The starting design is an antibody Fv that sits on a largely helical surface of the CARD domain of human caspase recruitment domain-containing protein 9 (CARD9). All structures and outcomes described here are computational predictions, untested by experiment.

Target sequence: NDDECWSVLEGFRVTLTSVIDPSRITPYLRQCKVLNPDDEEQVLSDPNLVIRKRKVGVLLDILQRTGHKGYVAFLESLELYYPQLYKKVTGKE

Starting design, numbered sequentially along each chain: VH: QVQLVQSGAEVKKPGSSVKVSCKASGGTDINYAISWVRQAPGQGLEYLGWIVLDSGTTKYNEKFKGRVTITADKSTSTAYMELSSLRSEDTAVYYCARERVVEEAIIPNLDYWGQGTMVTVSS VL: DVVMTQSPLSLPVTLGQPASISCRSSQSLLDSEGDNLLYWFQQRPGQSPRRLIIKGSILSSGVPDRFSGSGSGTDFTLKISRVEAEDVGVYYCMQALQFPYTFGQGTKLEIK

Predicted starting complex, target first:
């Protein structure tokens, strides 16, 4: 269930938005085809998104629209770049 | 669950070549690379090179220049490592392992390993 | 190539006792993001290597918390707080900063 997967991640939203630098993970997400170039520009370069926390929030909302594929790609980006956060979110501590 | 399954053991004569396969199954719909690492009997681990399964991009440890060829068949998710001009010091277990790829370069991960393929070069 | 030096190379340990393995690199393993590109692997007899520690200090999934990694730059340590029989095997550090990625010589852990 795509909504169920993303609902679990919503419980970690404060942690995700405070820890993640979106520029670290967006290249991987683009490669996975869950983030198109226009959305990536919105996340990284929109002058109305001045703080990292808001950028990550927008990123998560964009990825949620891709359903399960985005959920999987996002978790994989955490496994690569934020493995401690990955363990917390997936319960693999 | 990602799984890497390698071809069976080989016994070869000096001067010949060997080709080891590594079939990846399971896991997510993402691009990744297969790296090759060998271990001579009673010795440590030695990195040979890698291949990105989707693009076929490779990188080789220069120590094996001209003797190692790494290829892939993306339709079967299988990587191959061929070592030519075999010598007795090439006797080793050859492992494949998974690497993640970002922007055509690997980010070392090595989270999943094949079972290993023993190659014995008789002299 | 970056040279990785482990000590000790042989480590006999009594069950239940701690163990400590050192790994030193010929150059700093810090990348531009502040991550130490140092990994620890365990190879049990007759098995493939298994990843234990990511980026110097982070436990891989499924690895018991009696394992820990510490250190930064050029000096790293793998510790086992209480050695169990299943811990027998060879332990390797690996640097992933500069290709070709290179391993230490290995430390063989044995039960007395």
């Amino acid at each position: 269930n795509d909504d169920e997967c993303w609902s679990v991640l919503e419980g970690f939203r404060v942690t995700l938005t405070s820890v993640i630098d979106p520029s670290r993970i967006t290249p991987y997400l683009r490669q996975c085809k869950v983030l198109n170039p226009d959305d990536e520009e919105q996340v990284l370069s929109d002058p109305n998104l001045v703080i990292r926390k808001r950028k990550v929030g927008v990123l998560l909302d964009i990825l949620q629209r891709t359903g399960h594929k985005g959920y999987v790609a996002f978790l994989e980006s955490l496994e690569l770049y934020y493995p401690q956060l990955y363990k917390k979110v997936t319960g693999k501590e | 669950q990602v799984q890497l399954v390698q071809s069976g053991a080989e016994v070869k004569k000096p001067g010949s070549s060997v080709k080891v396969s590594c079939k990846a199954s399971g896991g997510t719909d993402i691009n990744y690379a297969i790296s090759w690492v060998r271990q001579a009997p009673g010795q440590g681990l030695e990195y040979l090179g890698w291949i990105v399964l989707d693009s076929g991009t490779t990188k080789y440890n220069e120590k094996f220049k001209g003797r190692v060829t790494i290829t892939a068949d993306k339709s079967t998710s299988t990587a191959y490592m061929e070592l030519s001009s075999l010598r007795s010091e090439d006797t080793a277990v050859y492992y494949c392992a998974r690497e993640r790829v970002v922007e055509e370069a690997i980010i070392p991960n090595l989270d999943y390993w094949g079972q290993g393929t023993m190659v014995t070069v008789s002299s | 190539d970056v040279v990785m030096t482990q000590s000790p190379l042989s480590l006999p340990v009594t069950l239940g006792q701690p163990a400590s393995i050192s790994c030193r690199s010929s150059q700093s393993l810090l990348d531009s993001e502040g991550d130490n590109l140092l990994y620890w692997f365990q190879q049990r007899p007759g098995q493939s290597p298994r990843r234990l520690i990511i980026k110097g200090s982070i436990l891989s999934s499924g690895v018991p918390d009696r394992f820990s990694g510490s250190g930064s730059g050029t000096d790293f340590t793998l510790k086992i707080s209480r050695v169990e029989a299943e811990d027998v095997g060879v332990y390797y550090c690996m640097q992933a900063l500069q290709f070709p990625y290179t391993f230490g010589q290995g430390t063989k852990l044995e039960i007395k």

In CDR-H3, heavy-chain Val101, Val102 and Glu103 cover target Pro27, Tyr28, Arg30 and Gln31, while heavy-chain Arg100 and Ile107 reach target Glu79, Leu80 and Tyr81. The light chain meets target Arg24 and the stretch from Leu80 to Lys87. Each variant is built from, and compared with, the best design so far, called the template.

Heavy-chain Ile30Val shortens a CDR-H1 residue that rests against target Cys32. Predicted affinity is essentially unchanged, and the template stays. Valine makes no steady contact, suggesting that touching this cysteine contributes little.

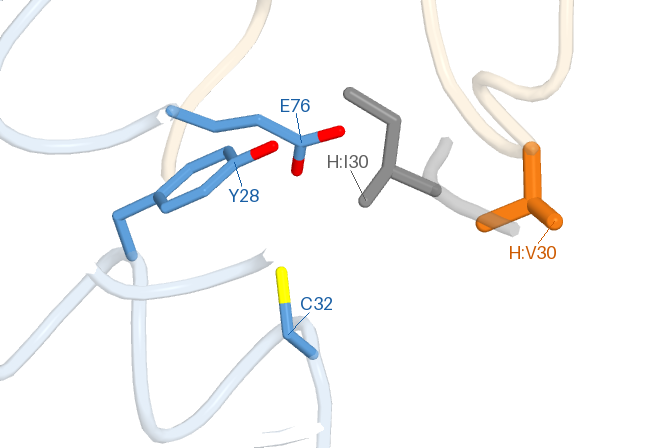
Heavy-chain Ile30Val, with the old side chain gray, the new one orange, and target Tyr28, Cys32 and Glu76 blue. Here and below, any dashes link polar atoms that lie close in one sampled model; only those that persist from model to model count as bonds in the text.

Heavy-chain Asp29Phe replaces a neighboring residue with no steady target contact. The modelled interaction gets stronger, and this variant becomes the template. Phenylalanine also lacks a steady partner, but heavy-chain Asn31 now lies against target Tyr28 and hydrogen-bonds to target Gln31, so the benefit may come from repositioning the loop.

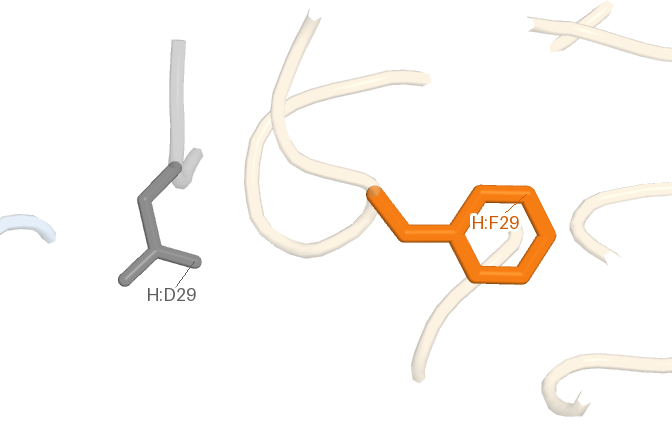
Heavy-chain Asp29Phe, with the old binder superimposed on the new pose.

Heavy-chain Val101Asn is paired with light-chain Lys55Tyr in CDR-L2. The valine backbone hydrogen-bonds to target Gln31, while the lysine touches target Pro83 and lies near the like-charged target Arg24. Predicted affinity falls sharply. The variant cannot be placed reliably on the target, so contacts cannot show which substitution is responsible.

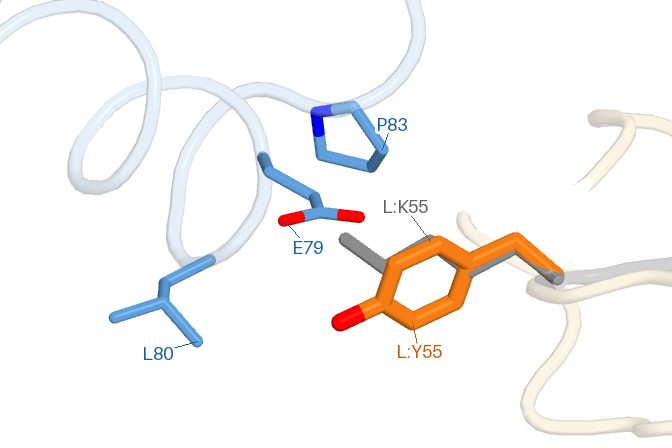
Light-chain Lys55Tyr near target Glu79, Leu80 and Pro83, with the old binder superimposed on the new pose.

Heavy-chain Thr58Ala alters a CDR-H2 residue without steady contacts, and light-chain Ile54Tyr a framework residue that grazes target Pro83. Together they are predicted to diminish binding. Tyrosine presses against that proline and heavy-chain Phe29 meets target Cys32, Lys69 and Val72, but heavy-chain Asn31 loses both contacts and heavy-chain Arg100 loses a hydrogen bond to target Tyr28. These losses may outweigh the added packing.

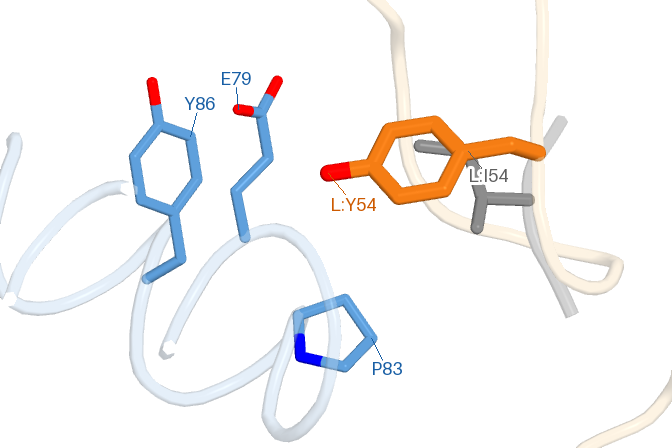
Light-chain Ile54Tyr with target Glu79, Pro83 and Tyr86.

Heavy-chain Ile107Val accompanies light-chain Leu59Arg. The isoleucine contacts target Leu80 and Tyr81, and the leucine backbone hydrogen-bonds to target Lys87. Predicted affinity rises, and both substitutions are carried forward. Valine retains target Leu80, arginine keeps the backbone bond despite the nearby positive charge, and heavy-chain Asn31 gains packing against target Gln31. These contacts do not clearly explain the gain.

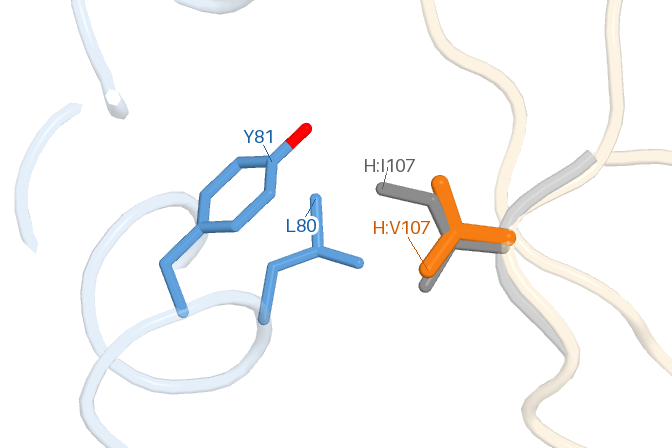
Heavy-chain Ile107Val with target Leu80 and Tyr81.

Heavy-chain Val101Leu enlarges a residue whose backbone bonds to target Gln31. The modelled interface deteriorates markedly. That bond survives, but heavy-chain Asn31 loses its own bond to Gln31 and its packing against target Tyr28, while other CDR-H1 residues reach target Cys32 and Glu76. The compact, beta-branched valine may help hold the two loops in register.

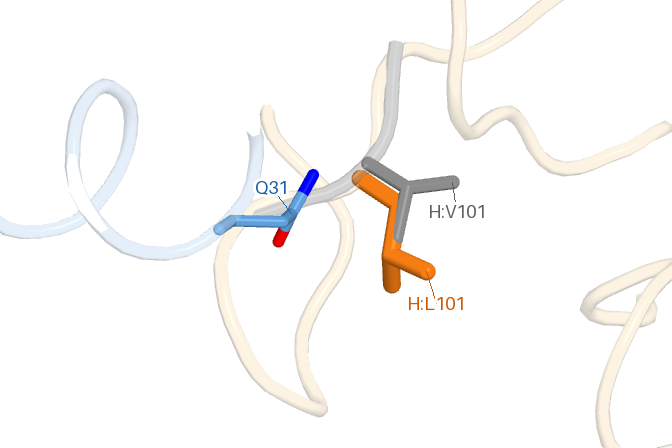
Heavy-chain Val101Leu with target Gln31.

Light-chain Ser60Lys adds a positive charge where CDR-L2 brushes target Glu93. Predicted affinity falls slightly. Lysine only skims target Glu79 and Glu93, forming no salt bridge. New contacts elsewhere, including a bridge from heavy-chain Arg100 to target Glu76, apparently bring no net benefit.

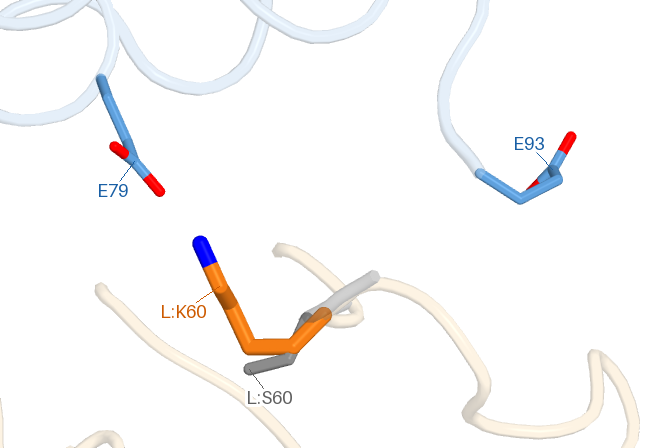
Light-chain Ser60Lys with target Glu79 and Glu93.

Heavy-chain Asn31Leu and Glu103Leu replace two polar residues. The asparagine hydrogen-bonds to target Tyr28 and Gln31; the glutamate touches target Pro27, salt-bridges to Arg30 and bonds through its backbone to Gln31. The modelled interaction gets weaker. Heavy-chain Leu31 scarcely reaches the target, while heavy-chain Leu103 gives up only the salt bridge. Lost polar contacts are a plausible cause.

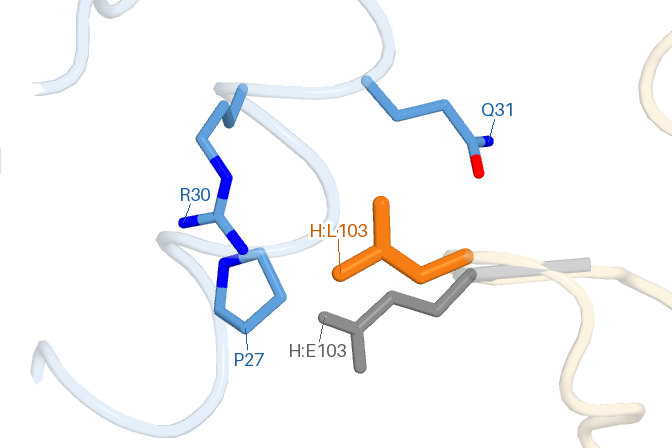
Heavy-chain Glu103Leu with target Pro27, Arg30 and Gln31.

Heavy-chain Ile30Ser, at a position now without steady contacts, is combined with light-chain Glu33Tyr in CDR-L1, where glutamate lies against target Arg24 and near target Asp21. The modelled interface improves, giving a new template. Serine makes no steady contact, and tyrosine keeps the packing against the arginine. Relief of repulsion from the aspartate and an aromatic face for the arginine may both help, although the substitutions are not separated.

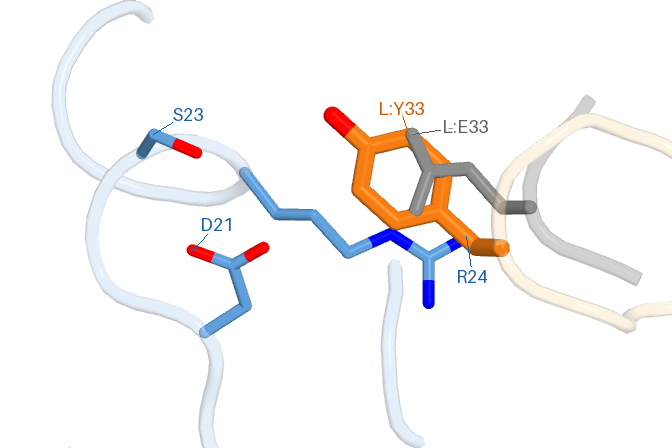
Light-chain Glu33Tyr with target Asp21, Ser23 and Arg24.

Light-chain Tyr33Asp exchanges the ring resting on target Arg24 for a short acid. Predicted affinity falls. Aspartate forms a salt bridge with the arginine, but heavy-chain Val102 loses target Pro27 and Tyr28. The charge pair seemingly cannot make up for the ring and the lost packing.

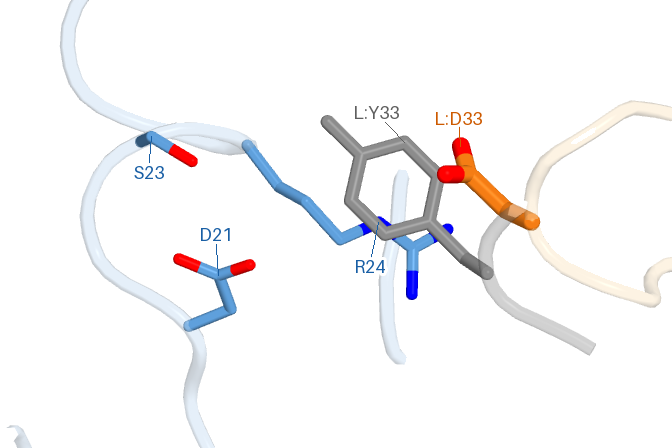
Light-chain Tyr33Asp with target Asp21, Ser23 and Arg24.

Heavy-chain Glu103Met removes the charge that pairs with target Arg30. The modelled interaction is about as strong as before, and the template is kept. Methionine preserves the contact with target Pro27 and the backbone bond to target Gln31. The salt bridge thus looks dispensable, which tentatively implicates heavy-chain Asn31Leu in the earlier double-leucine result.

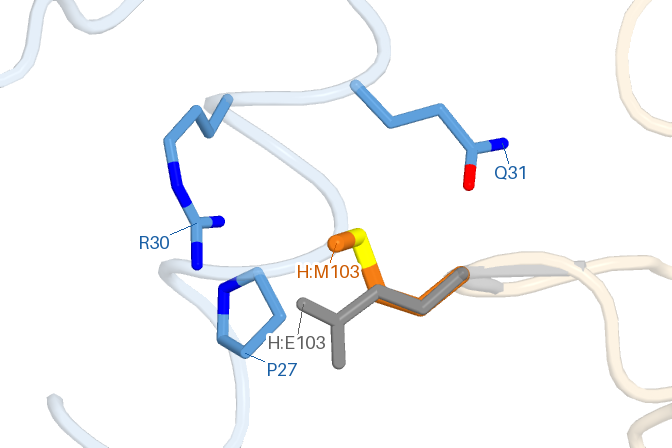
Heavy-chain Glu103Met with target Pro27, Arg30 and Gln31.

Heavy-chain Val102Ile adds one carbon to a side chain seated on target Pro27 and Tyr28. This is predicted to diminish binding. Isoleucine contacts target Tyr28, Leu80 and Tyr81, and both it and heavy-chain Glu103 leave the proline, suggesting that extra bulk displaces the loop.

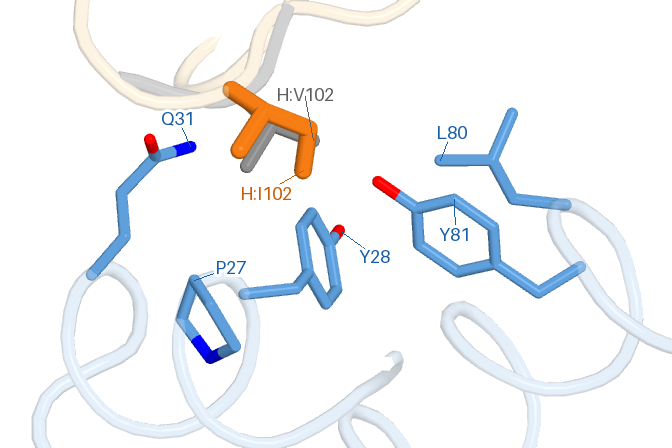
Heavy-chain Val102Ile with target Pro27, Tyr28, Gln31, Leu80 and Tyr81.

Light-chain Tyr33Gln puts a neutral amide in place of the ring on target Arg24. The modelled interaction gets weaker. Glutamine still touches the arginine, but contacts shift elsewhere, and heavy-chain Arg100 loses its bridge to target Glu79. Neutrality alone appears insufficient, so the ring itself probably matters.

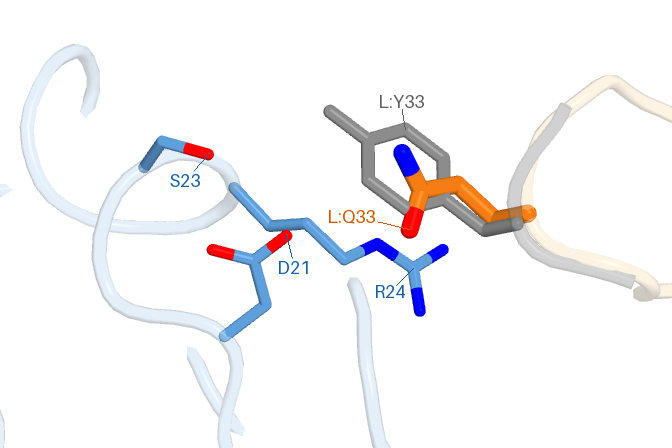
Light-chain Tyr33Gln with target Asp21, Ser23 and Arg24.

Heavy-chain Val107Thr is joined by light-chain Lys55Trp. The valine touches target Leu80; the lysine touches target Pro83 and hydrogen-bonds to the backbone of target Tyr81. Predicted affinity holds roughly level, and neither is retained. Threonine keeps its contact, while tryptophan covers all three target residues, perhaps offsetting the lost hydrogen bond.

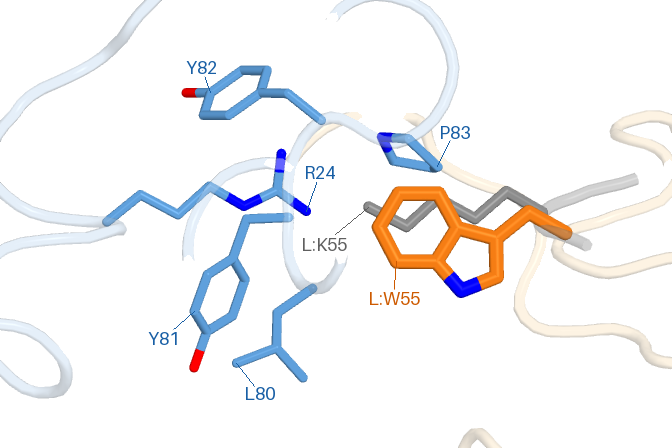
Light-chain Lys55Trp with target Arg24, Leu80, Tyr81, Tyr82 and Pro83.

Light-chain Lys55Gly removes the same side chain from beside target Arg24, Tyr81 and Pro83. The modelled interaction changes little, and the template stands. Glycine has no steady contacts, so the lysine's favorable interactions may roughly cancel its repulsion from the arginine.

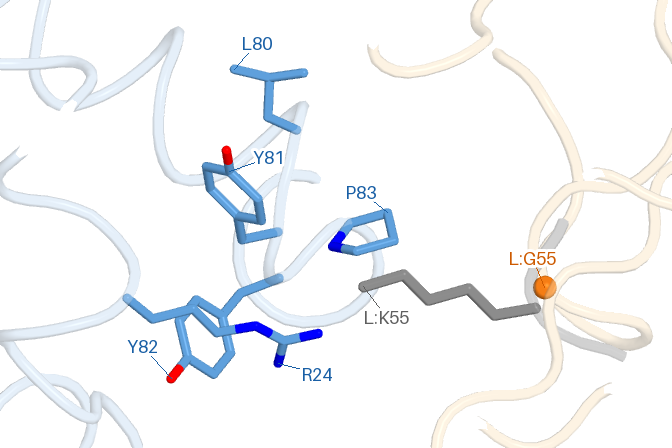
Light-chain Lys55Gly with target Arg24, Leu80, Tyr81, Tyr82 and Pro83.

Heavy-chain Arg100Pro replaces a residue that hydrogen-bonds to target Tyr28, salt-bridges to Glu79 and touches Leu80. The substitution is predicted to boost binding and enters the template. Proline keeps only the leucine contact. Heavy-chain Phe29 now lies against target Tyr28 and Glu76, and heavy-chain Thr28 bonds to that glutamate, although heavy-chain Asn31 loses contacts. Proline may make room for CDR-H1 while stiffening CDR-H3.

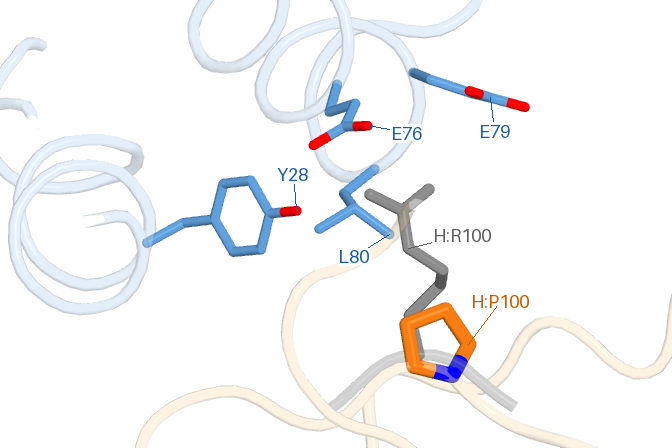
Heavy-chain Arg100Pro with target Tyr28, Glu76, Glu79 and Leu80.

Heavy-chain Phe29Leu and light-chain Tyr33Asp replace two rings, the first on target Tyr28, Glu76, Glu79 and Leu80, the second on target Arg24. The modelled interface deteriorates. Leucine only grazes target Tyr28 and Glu76, aspartate again bridges to the arginine, and heavy-chain Val107 loses its packing. Because the aspartate was unfavorable alone, the leucine's share is uncertain.

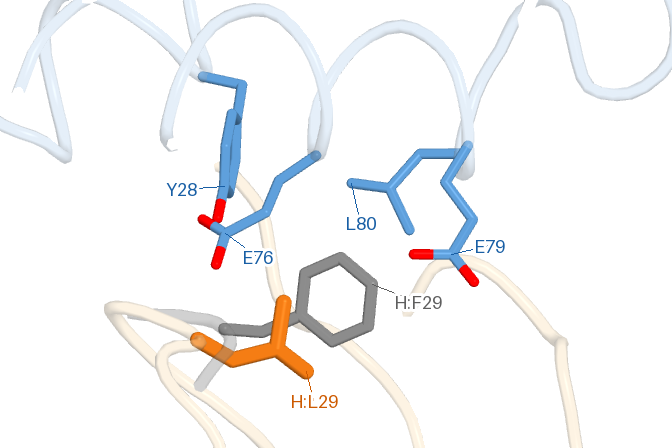
Heavy-chain Phe29Leu with target Tyr28, Glu76, Glu79 and Leu80.

Heavy-chain Val102Leu lengthens the side chain on target Pro27 and Tyr28. Predicted affinity falls. Leucine keeps both contacts, but CDR-H1 loses hydrogen bonds to target Tyr28 and Glu76. As with isoleucine, a larger residue seems to unsettle its neighbors.

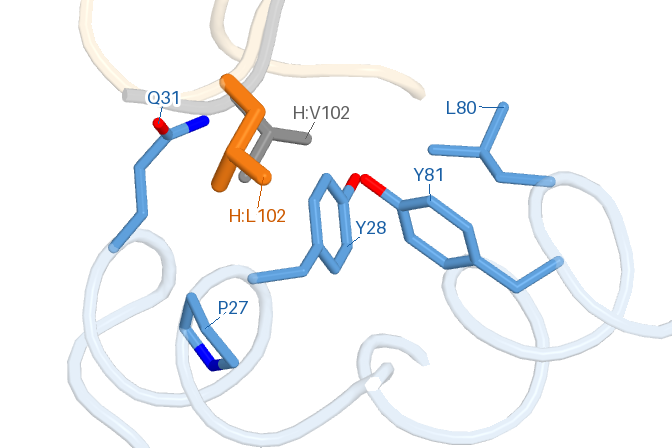
Heavy-chain Val102Leu with target Pro27, Tyr28, Gln31, Leu80 and Tyr81.

Heavy-chain Glu104Asp shortens a CDR-H3 acid with no steady target contact. Predicted affinity stays about the same, leaving the template in place. Aspartate likewise has no partner, and small contact changes elsewhere appear to balance.

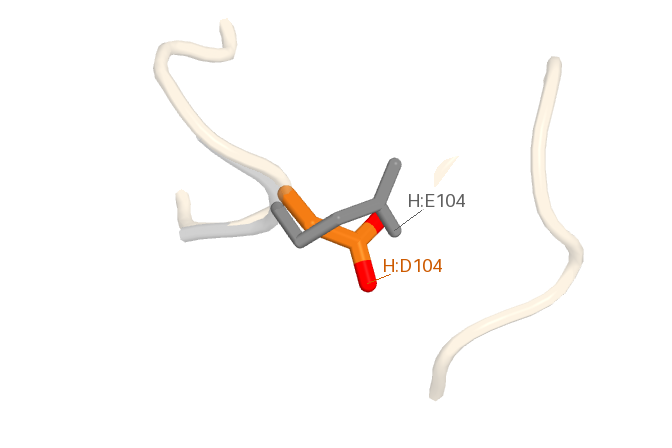
Close-up of heavy-chain Glu104Asp.

The best design overall carries heavy-chain Asp29Phe, Ile30Ser, Arg100Pro and Ile107Val with light-chain Glu33Tyr and Leu59Arg. Its predicted affinity is far above that of the starting design, and its interface is modelled with confidence.

Final design: VH: QVQLVQSGAEVKKPGSSVKVSCKASGGTFSNYAISWVRQAPGQGLEYLGWIVLDSGTTKYNEKFKGRVTITADKSTSTAYMELSSLRSEDTAVYYCAREPVVEEAIVPNLDYWGQGTMVTVSS VL: DVVMTQSPLSLPVTLGQPASISCRSSQSLLDSYGDNLLYWFQQRPGQSPRRLIIKGSIRSSGVPDRFSGSGSGTDFTLKISRVEAEDVGVYYCMQALQFPYTFGQGTKLEIK

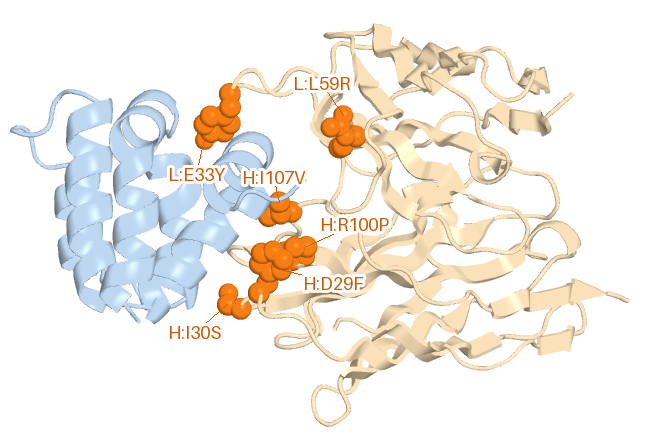
The final complex, with the target pale blue, the binder pale orange, and side chains that differ from the start as orange spheres.

The predictions favor close, largely nonpolar packing over target Pro27, Tyr28, Leu80 and Tyr81, with backbone hydrogen bonds to target Gln31. In the heavy chain, this means proline at 100, compact valines at 101 and 102, a small residue such as valine at 107, and phenylalanine at 29 reaching across target Tyr28, Glu76, Glu79 and Leu80. In the light chain, they favor tyrosine at 33 against target Arg24, which also pairs with light-chain Asp31 and Asp35, while CDR-L2 meets target Pro83, Gln84 and Lys87.

Heavy-chain 103 accepts methionine, heavy-chain 104 accepts aspartate, and light-chain 55 tolerates very different sizes. The predictions disfavor enlarging heavy-chain 101 or 102 and exchanging light-chain Tyr33 for a smaller polar residue. An added salt bridge is no assurance of higher predicted affinity here, particularly when packing is lost elsewhere.